The target is a bacterial four helix bundle protein.

Target sequence: MVKMDKSYKNLKIWQKADLVFDMVCEDIKNWPNDKVANSISYQVLDSTGSISANIAEGYGRGGPREFEQFLRYSRGSCAETDNWLFKAQKRNFITDSRYKSYEKLMEELNIKESTK

Starting nanobody, numbered sequentially along the chain: QVQLVESGGGSVQAGGSLRLSCAASGYTEALAMYGWFRQAPGKEREGVAALVVESGSTYYADSVKGRFTVSLDNAKNTVYLQMNSLKPEDTALYYCAAALGLSKIPLSVESYRYWGQGTQVTVSA

Predicted complex (target, then binder):
């Protein structure tokens, strides 16, 4: 069996994206069990998971142009994640302070993903 | 990620006081709770105190209520445990812990993702 290269886990951008996913996983545990909260939770889990997944896929495909393209997809997933977190914040599922923490982490991630 | 470093441990006679510090570094804006735990030789790690970052709400084990106080200097990302009226039974390795989300069981080990290396507290009779 050929060993898979797991070095994408050493990337700071992947580690930060993984942290953001873990924060979402923790936060949704406290959300109400209703149709709105469940819909937002499903969608934000999907979009947040895509941030790190795209980084991993771009790394695993190899080549700097392929990696850059998948980082662009990852930045798109950051924007989608912000959309869902903003909707959660407006409904008080997360606090304003928590939303700002997400914003800061994802802004730092977007900057690093844009830097060659 | 997040690193936690405890300090302030030492030896003291029964009835004395110590103040433990825990400096958090890394992605500290992700943290929702801090906890203090302790482990005596041959025993399981047990929750001592916890603090919710945003609200400042605190929780204490019954064995330390009225004697220990947890506090946070959010500007320095440093959590403290003020331990007064120390007893020999308080002798343990004390750990700082941090969690990414709120927990309904803030004194349970499973609520916490990040852990420090511990600082020894020894209370002589």

All structures and binding outcomes here are computed predictions, not measurements.

The first mutant is R113Q, in CDR3 of the binder. Arg113 lies against the target's Asp22 and forms salt bridges with it and Glu26. Against the starting design, R113Q likely wins on binding and becomes the baseline. Gln113 only grazes Glu26, while the binder's Leu100 now packs against that residue. The smaller, neutral side chain may let CDR3 settle in a way that outweighs the lost charge pairing.

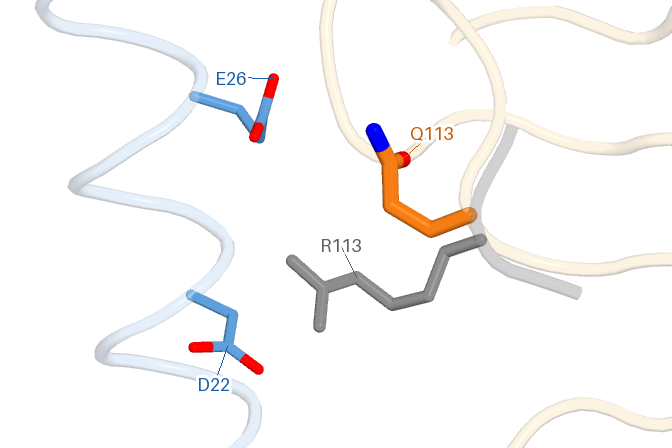
R113Q near the target's Asp22 and Glu26, with the old side chain gray, the new one orange and target residues blue. Only one of the repeated predictions is pictured each time, with dashes for its possible hydrogen bonds; some don't hold up in repeat predictions, and the text doesn't count them.

Y27V+G101R changes two binder loops. Tyr27 in CDR1 rests on the target's Lys16 and Leu19, and Gly101 in CDR3 brushes Glu26, Asp27 and Arg98. Predicted affinity turns out far lower. The mutant has no reliable placement on the target. Valine may be too short to replace the ring, or arginine too large for the glycine's space.

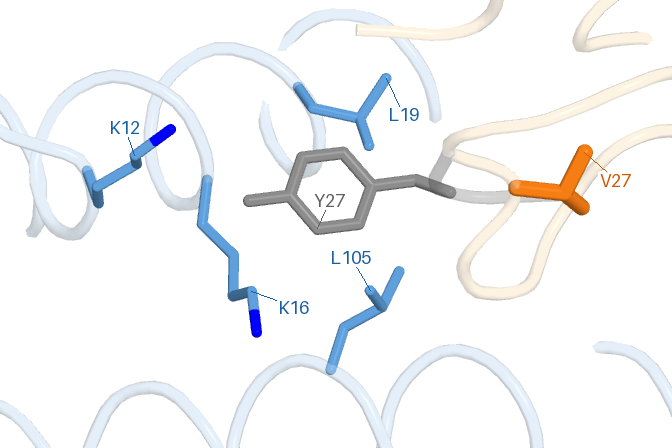
Y27V overlaid on the baseline pose, with target Lys12, Lys16, Leu19 and Leu105.

E29D+L31R falls within CDR1. The binder's Glu29 makes a backbone hydrogen bond to the target's Ser101 and packs against Leu105, near the like-charged Glu108. Leu31 just reaches the target's Arg98. This mutant is predicted to be a much worse binder than the baseline. Its docking is uncertain, so the cause is too. Aspartate offers less packing surface, and arginine adds positive charge near Arg98.

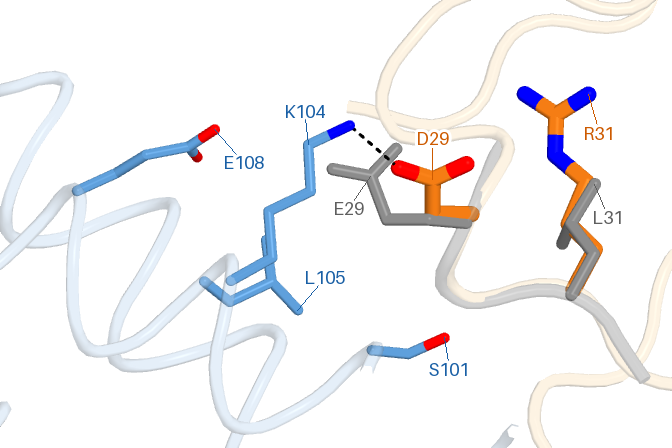
E29D+L31R with target Ser101, Lys104, Leu105 and Glu108.

A30W+G101D replaces two small binder residues. Ala30 sits against the target's Leu19 and Met23, its backbone hydrogen-bonded to Arg98, while Gly101 skims Glu26, Asp27 and Arg98. With these swaps, the modelled binder appears to hold the target far less tightly. No clear binding mode emerges. Tryptophan could overfill the alanine's niche, and aspartate could be repelled by the target's acidic residues.

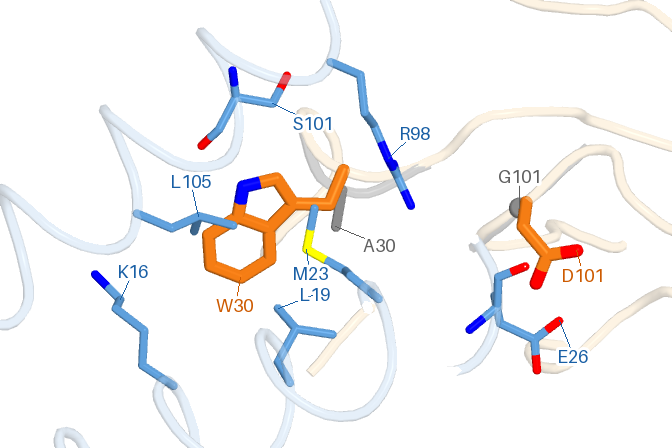
A30W overlaid on the baseline pose, with target residues including Leu19, Met23 and Arg98.

In L102I+Y114F, both swaps are in CDR3. The backbone of Leu102 hydrogen-bonds to the target's Asn30, and Tyr114 lightly touches the target's Leu19. The computed complex is more stable, and both swaps join R113Q in the baseline. Ile102 and Phe114 keep those contacts, and the binder's Leu100 adds packing against Met23. A subtle adjustment of the loop may be responsible, though neither swap can be credited separately.

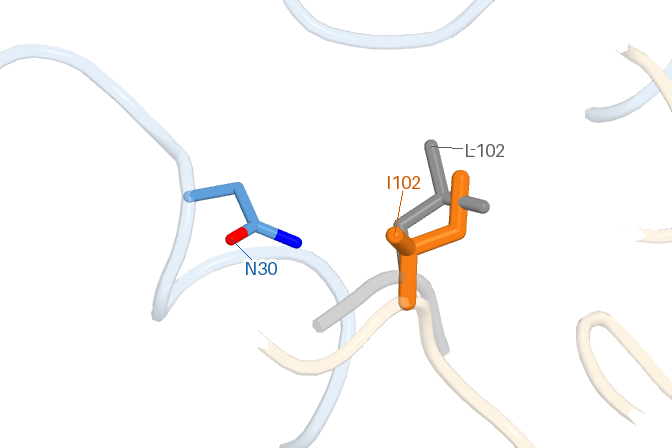
L102I beside target Asn30.

A32F+F114V adds a ring in CDR1 and removes one in CDR3. The binder's Ala32 has only marginal contact with the target's Arg98, as Phe114 does with Leu19. Against the baseline, the pair likely loses on binding by a wide margin. The prediction cannot settle on a pose. Such light contacts explain little, but either size change could disturb how the loops are supported.

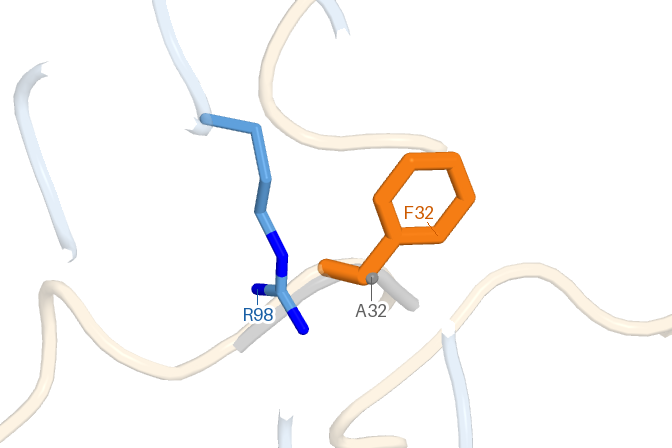
A32F beside target Arg98.

Y27F+L31K returns to CDR1, where Tyr27 covers the target's Lys16, Leu19 and Leu105, and Leu31 grazes Arg98. Expected affinity falls steeply. The mutant finds no convincing position on the target. Phenylalanine keeps the ring and gives up only the hydroxyl, so suspicion falls on lysine, another positive charge at position 31, although the pair does not separate the two effects.

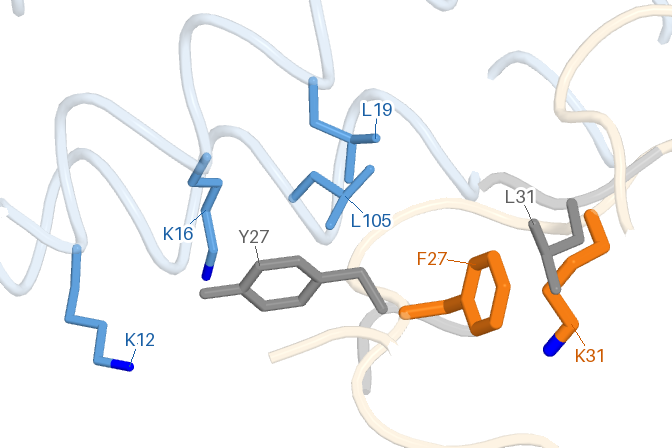
Y27F+L31K overlaid on the baseline pose, with target Lys12, Lys16, Leu19 and Leu105.

A30G+I102T trims the binder's Ala30, which packs against the target's Leu19 and Met23 and bonds to Arg98 through its backbone. It also replaces Ile102, whose backbone bonds to Asn30. The mutant is modelled as a far weaker binder than the baseline. Hydrogen bonds to Arg98 and Asn30 remain, and the binder's Glu29 even gains a salt bridge to Lys104 and further contact with Ser101. However, the packing at position 30 disappears and Tyr27 loses Leu105, suggesting that the polar gains cannot replace hydrophobic contact.

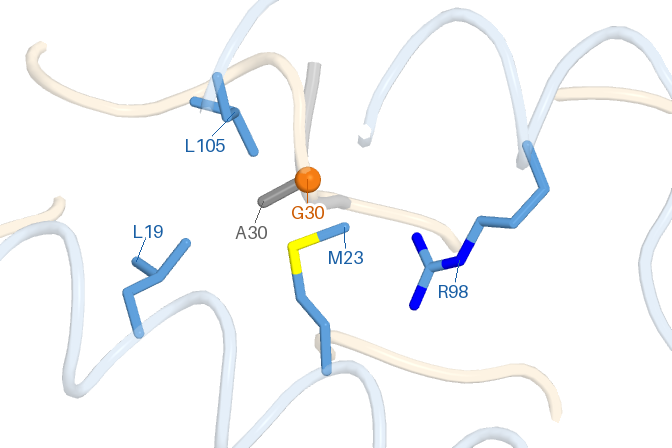
A30G with target Leu19, Met23, Arg98 and Leu105.

L31Q is a lone swap of the CDR1 leucine that just reaches the target's Arg98. With it, the binder is predicted to bind much less tightly. Gln31 makes no consistent contact with the target. Losing so faint a contact hardly explains the drop, so leucine may instead provide hydrophobic support for CDR1. That would also fit the losses in the mutants carrying arginine or lysine here.

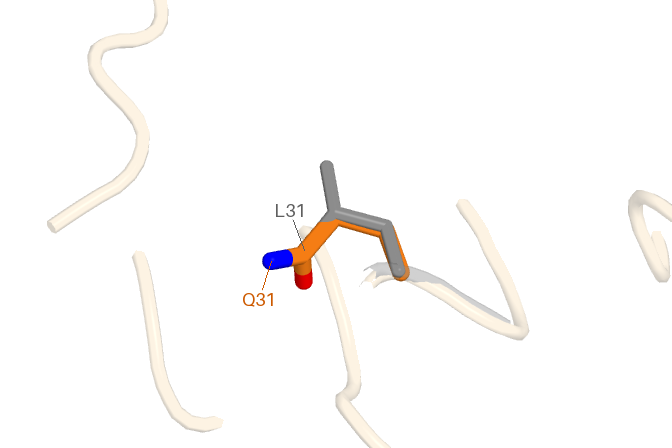
L31Q, with no target residue close enough to be drawn.

E54N is in CDR2, where Glu54 packs against and hydrogen-bonds to Thr95 in a target loop. The modelled complex is less stable. Asn54 only brushes Thr95 and Ser97, and the hydrogen bond is gone. The shorter, uncharged side chain probably lacks the reach to engage this loop as glutamate does.

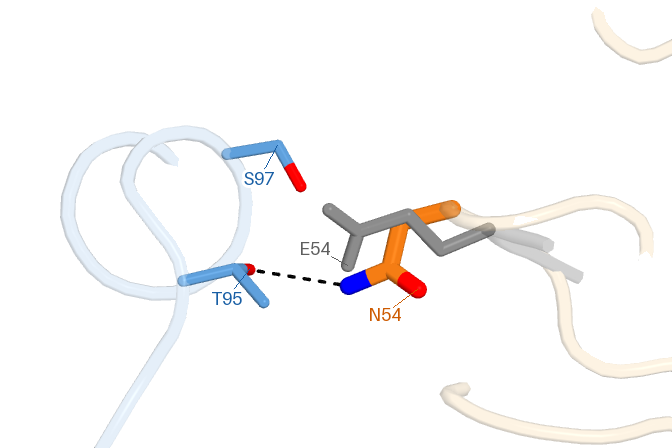
E54N with target Thr95 and Ser97.

L100Q alters the CDR3 leucine that packs against the target's Leu19, Asp22, Met23 and Glu26 and makes a backbone hydrogen bond to Arg98. Against the baseline, it likely loses heavily on binding. No dependable pose remains. Glutamine is similar in size, so the probable problem is a polar amide against the nonpolar surface of Leu19 and Met23.

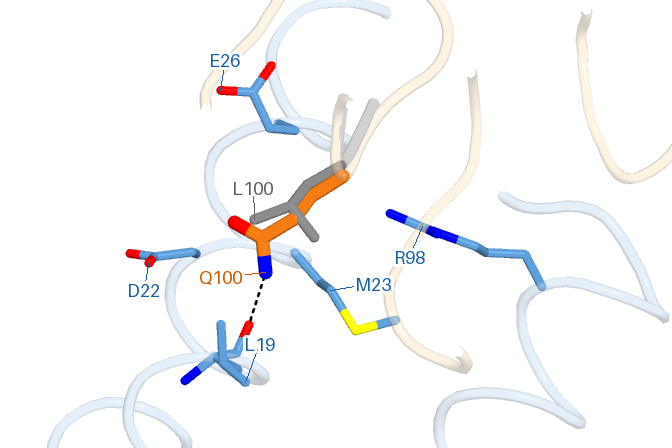
L100Q with target Leu19, Asp22, Met23, Glu26 and Arg98.

I105R+Q113R puts two arginines into CDR3. The binder's Ile105 has no lasting target contact, and Gln113 skims the target's Glu26. Predicted affinity comes out lower. Arg105 does not engage the target either. Arg113 regains its packing and salt bridge with Asp22, and the binder's Glu54 adds contact with Ser97, but Leu100 loses Glu26. This mirrors the first mutant and suggests that Arg113 comes at the expense of Leu100's packing, though Arg105 may also contribute.

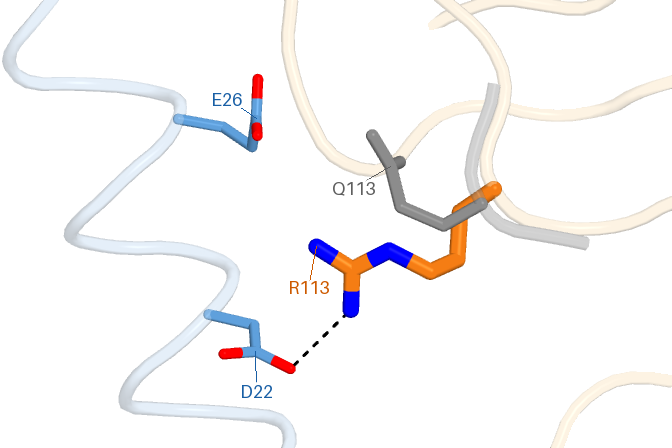
Q113R with target Asp22 and Glu26.

E54N+G101Y combines the CDR2 swap at the residue bonded to the target's Thr95 with a tyrosine in place of Gly101, which lightly touches Glu26. The mutant is expected to be a far poorer binder than the baseline. Its position on the target is unresolved. Since E54N alone costs less, tyrosine probably adds to the damage. Every replacement tried for Gly101 accompanies a large loss, consistent with a need for little bulk or a flexible backbone.

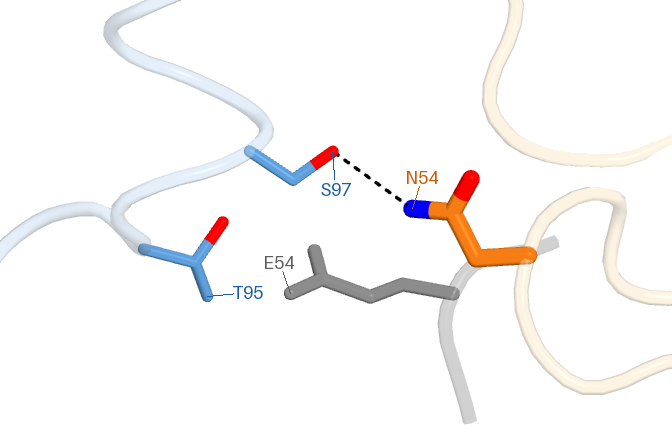
E54N beside target Thr95 and Ser97.

L100N revisits the binder leucine that spans the target's Leu19, Asp22, Met23 and Glu26 and bonds to Arg98 through its backbone. With asparagine, the binder appears far less tightly bound in the prediction. Again there is no trustworthy docking. Asparagine branches much like leucine, so the result, together with L100Q, suggests that this site needs hydrophobic character as well as shape.

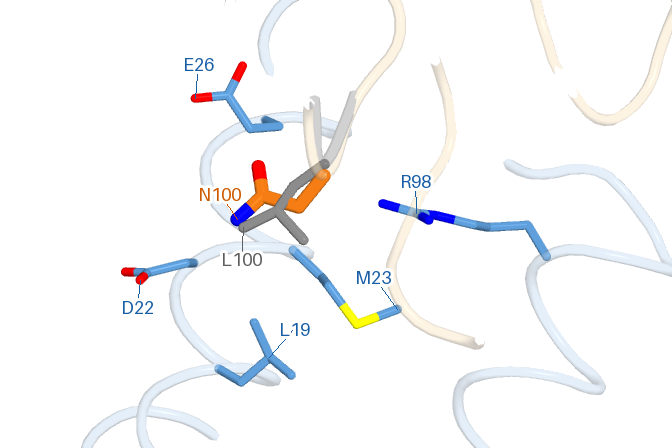
L100N with target Leu19, Asp22, Met23, Glu26 and Arg98.

L31I+I102V exchanges aliphatic side chains in CDR1 and CDR3. Leu31 grazes the target's Arg98, and the backbone of Ile102 bonds to Asn30. The computed complex is about equally stable, and the baseline is kept. Val102 preserves the hydrogen bond, and the binder's Phe114 now packs against Leu19. Like glutamine, Ile31 has no regular target contact, yet it is tolerated in this pair, supporting a hydrophobic role within the binder.

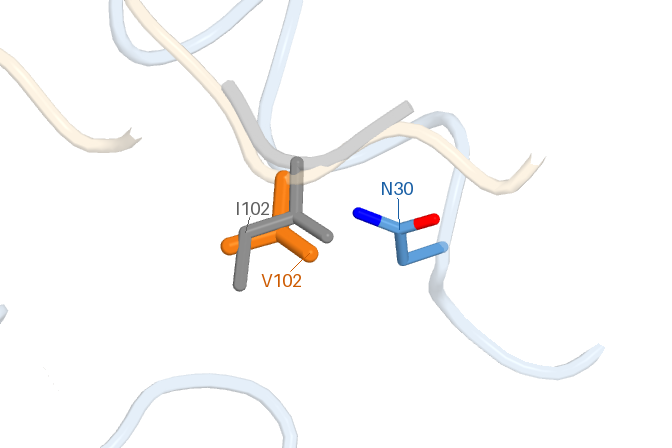
I102V beside target Asn30.

E29F+I102P replaces the binder's Glu29, which bonds to the target's Ser101 through its backbone and packs against Lys104 and Leu105 near Glu108. It also replaces Ile102, the partner of Asn30. Against the baseline, the pair likely loses badly on binding. Both backbone hydrogen bonds survive, Phe29 packs against Ser101, Lys104 and Leu105, and the binder's Tyr27 gains a hydrogen bond to Lys16. Ala30, however, loses Leu19. The ring may shift CDR1 or proline may strain CDR3, and removing the like charge near Glu108 does not compensate.

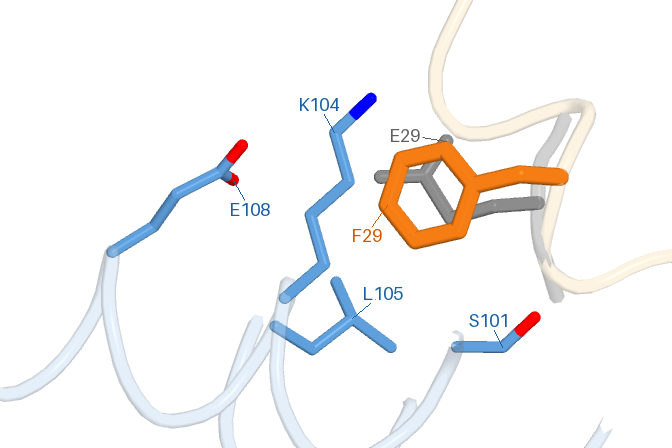
E29F with target Ser101, Lys104, Leu105 and Glu108.

The best design overall is R113Q+L102I+Y114F, which has a confidently modelled interface and is predicted to bind better than the starting nanobody.

Final sequence: QVQLVESGGGSVQAGGSLRLSCAASGYTEALAMYGWFRQAPGKEREGVAALVVESGSTYYADSVKGRFTVSLDNAKNTVYLQMNSLKPEDTALYYCAAALGISKIPLSVESYQFWGQGTQVTVSA

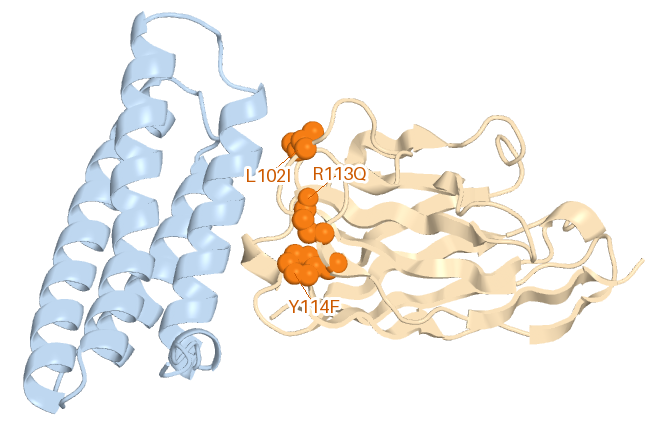
The whole final complex, with the target pale blue, the binder pale orange and side chains that differ from the start as orange spheres.

The predictions favor hydrophobic packing on the target's Leu19, Met23 and Leu105. The binder supplies it through leucine at 100, a small alanine at 30 and the ring of Tyr27, which also covers Lys16. Backbone hydrogen bonds surround this patch, from binder positions 30 and 100 to Arg98, from 29 to Ser101 and from 102 to Asn30. Glutamate at 54 suits the target's Thr95 better than asparagine does.

Around these contacts, the predictions favor leucine or isoleucine at binder position 31, isoleucine or valine at 102, and glutamine over arginine at 113, despite the acidic target residues nearby. Glu29, Ala32, Gly101 and a ring at 114 are safest kept, though that evidence comes only from paired swaps. The changes to avoid are polar side chains at 31 or 100, probably added bulk at 30 or 101, and salt bridges gained at the cost of hydrophobic packing.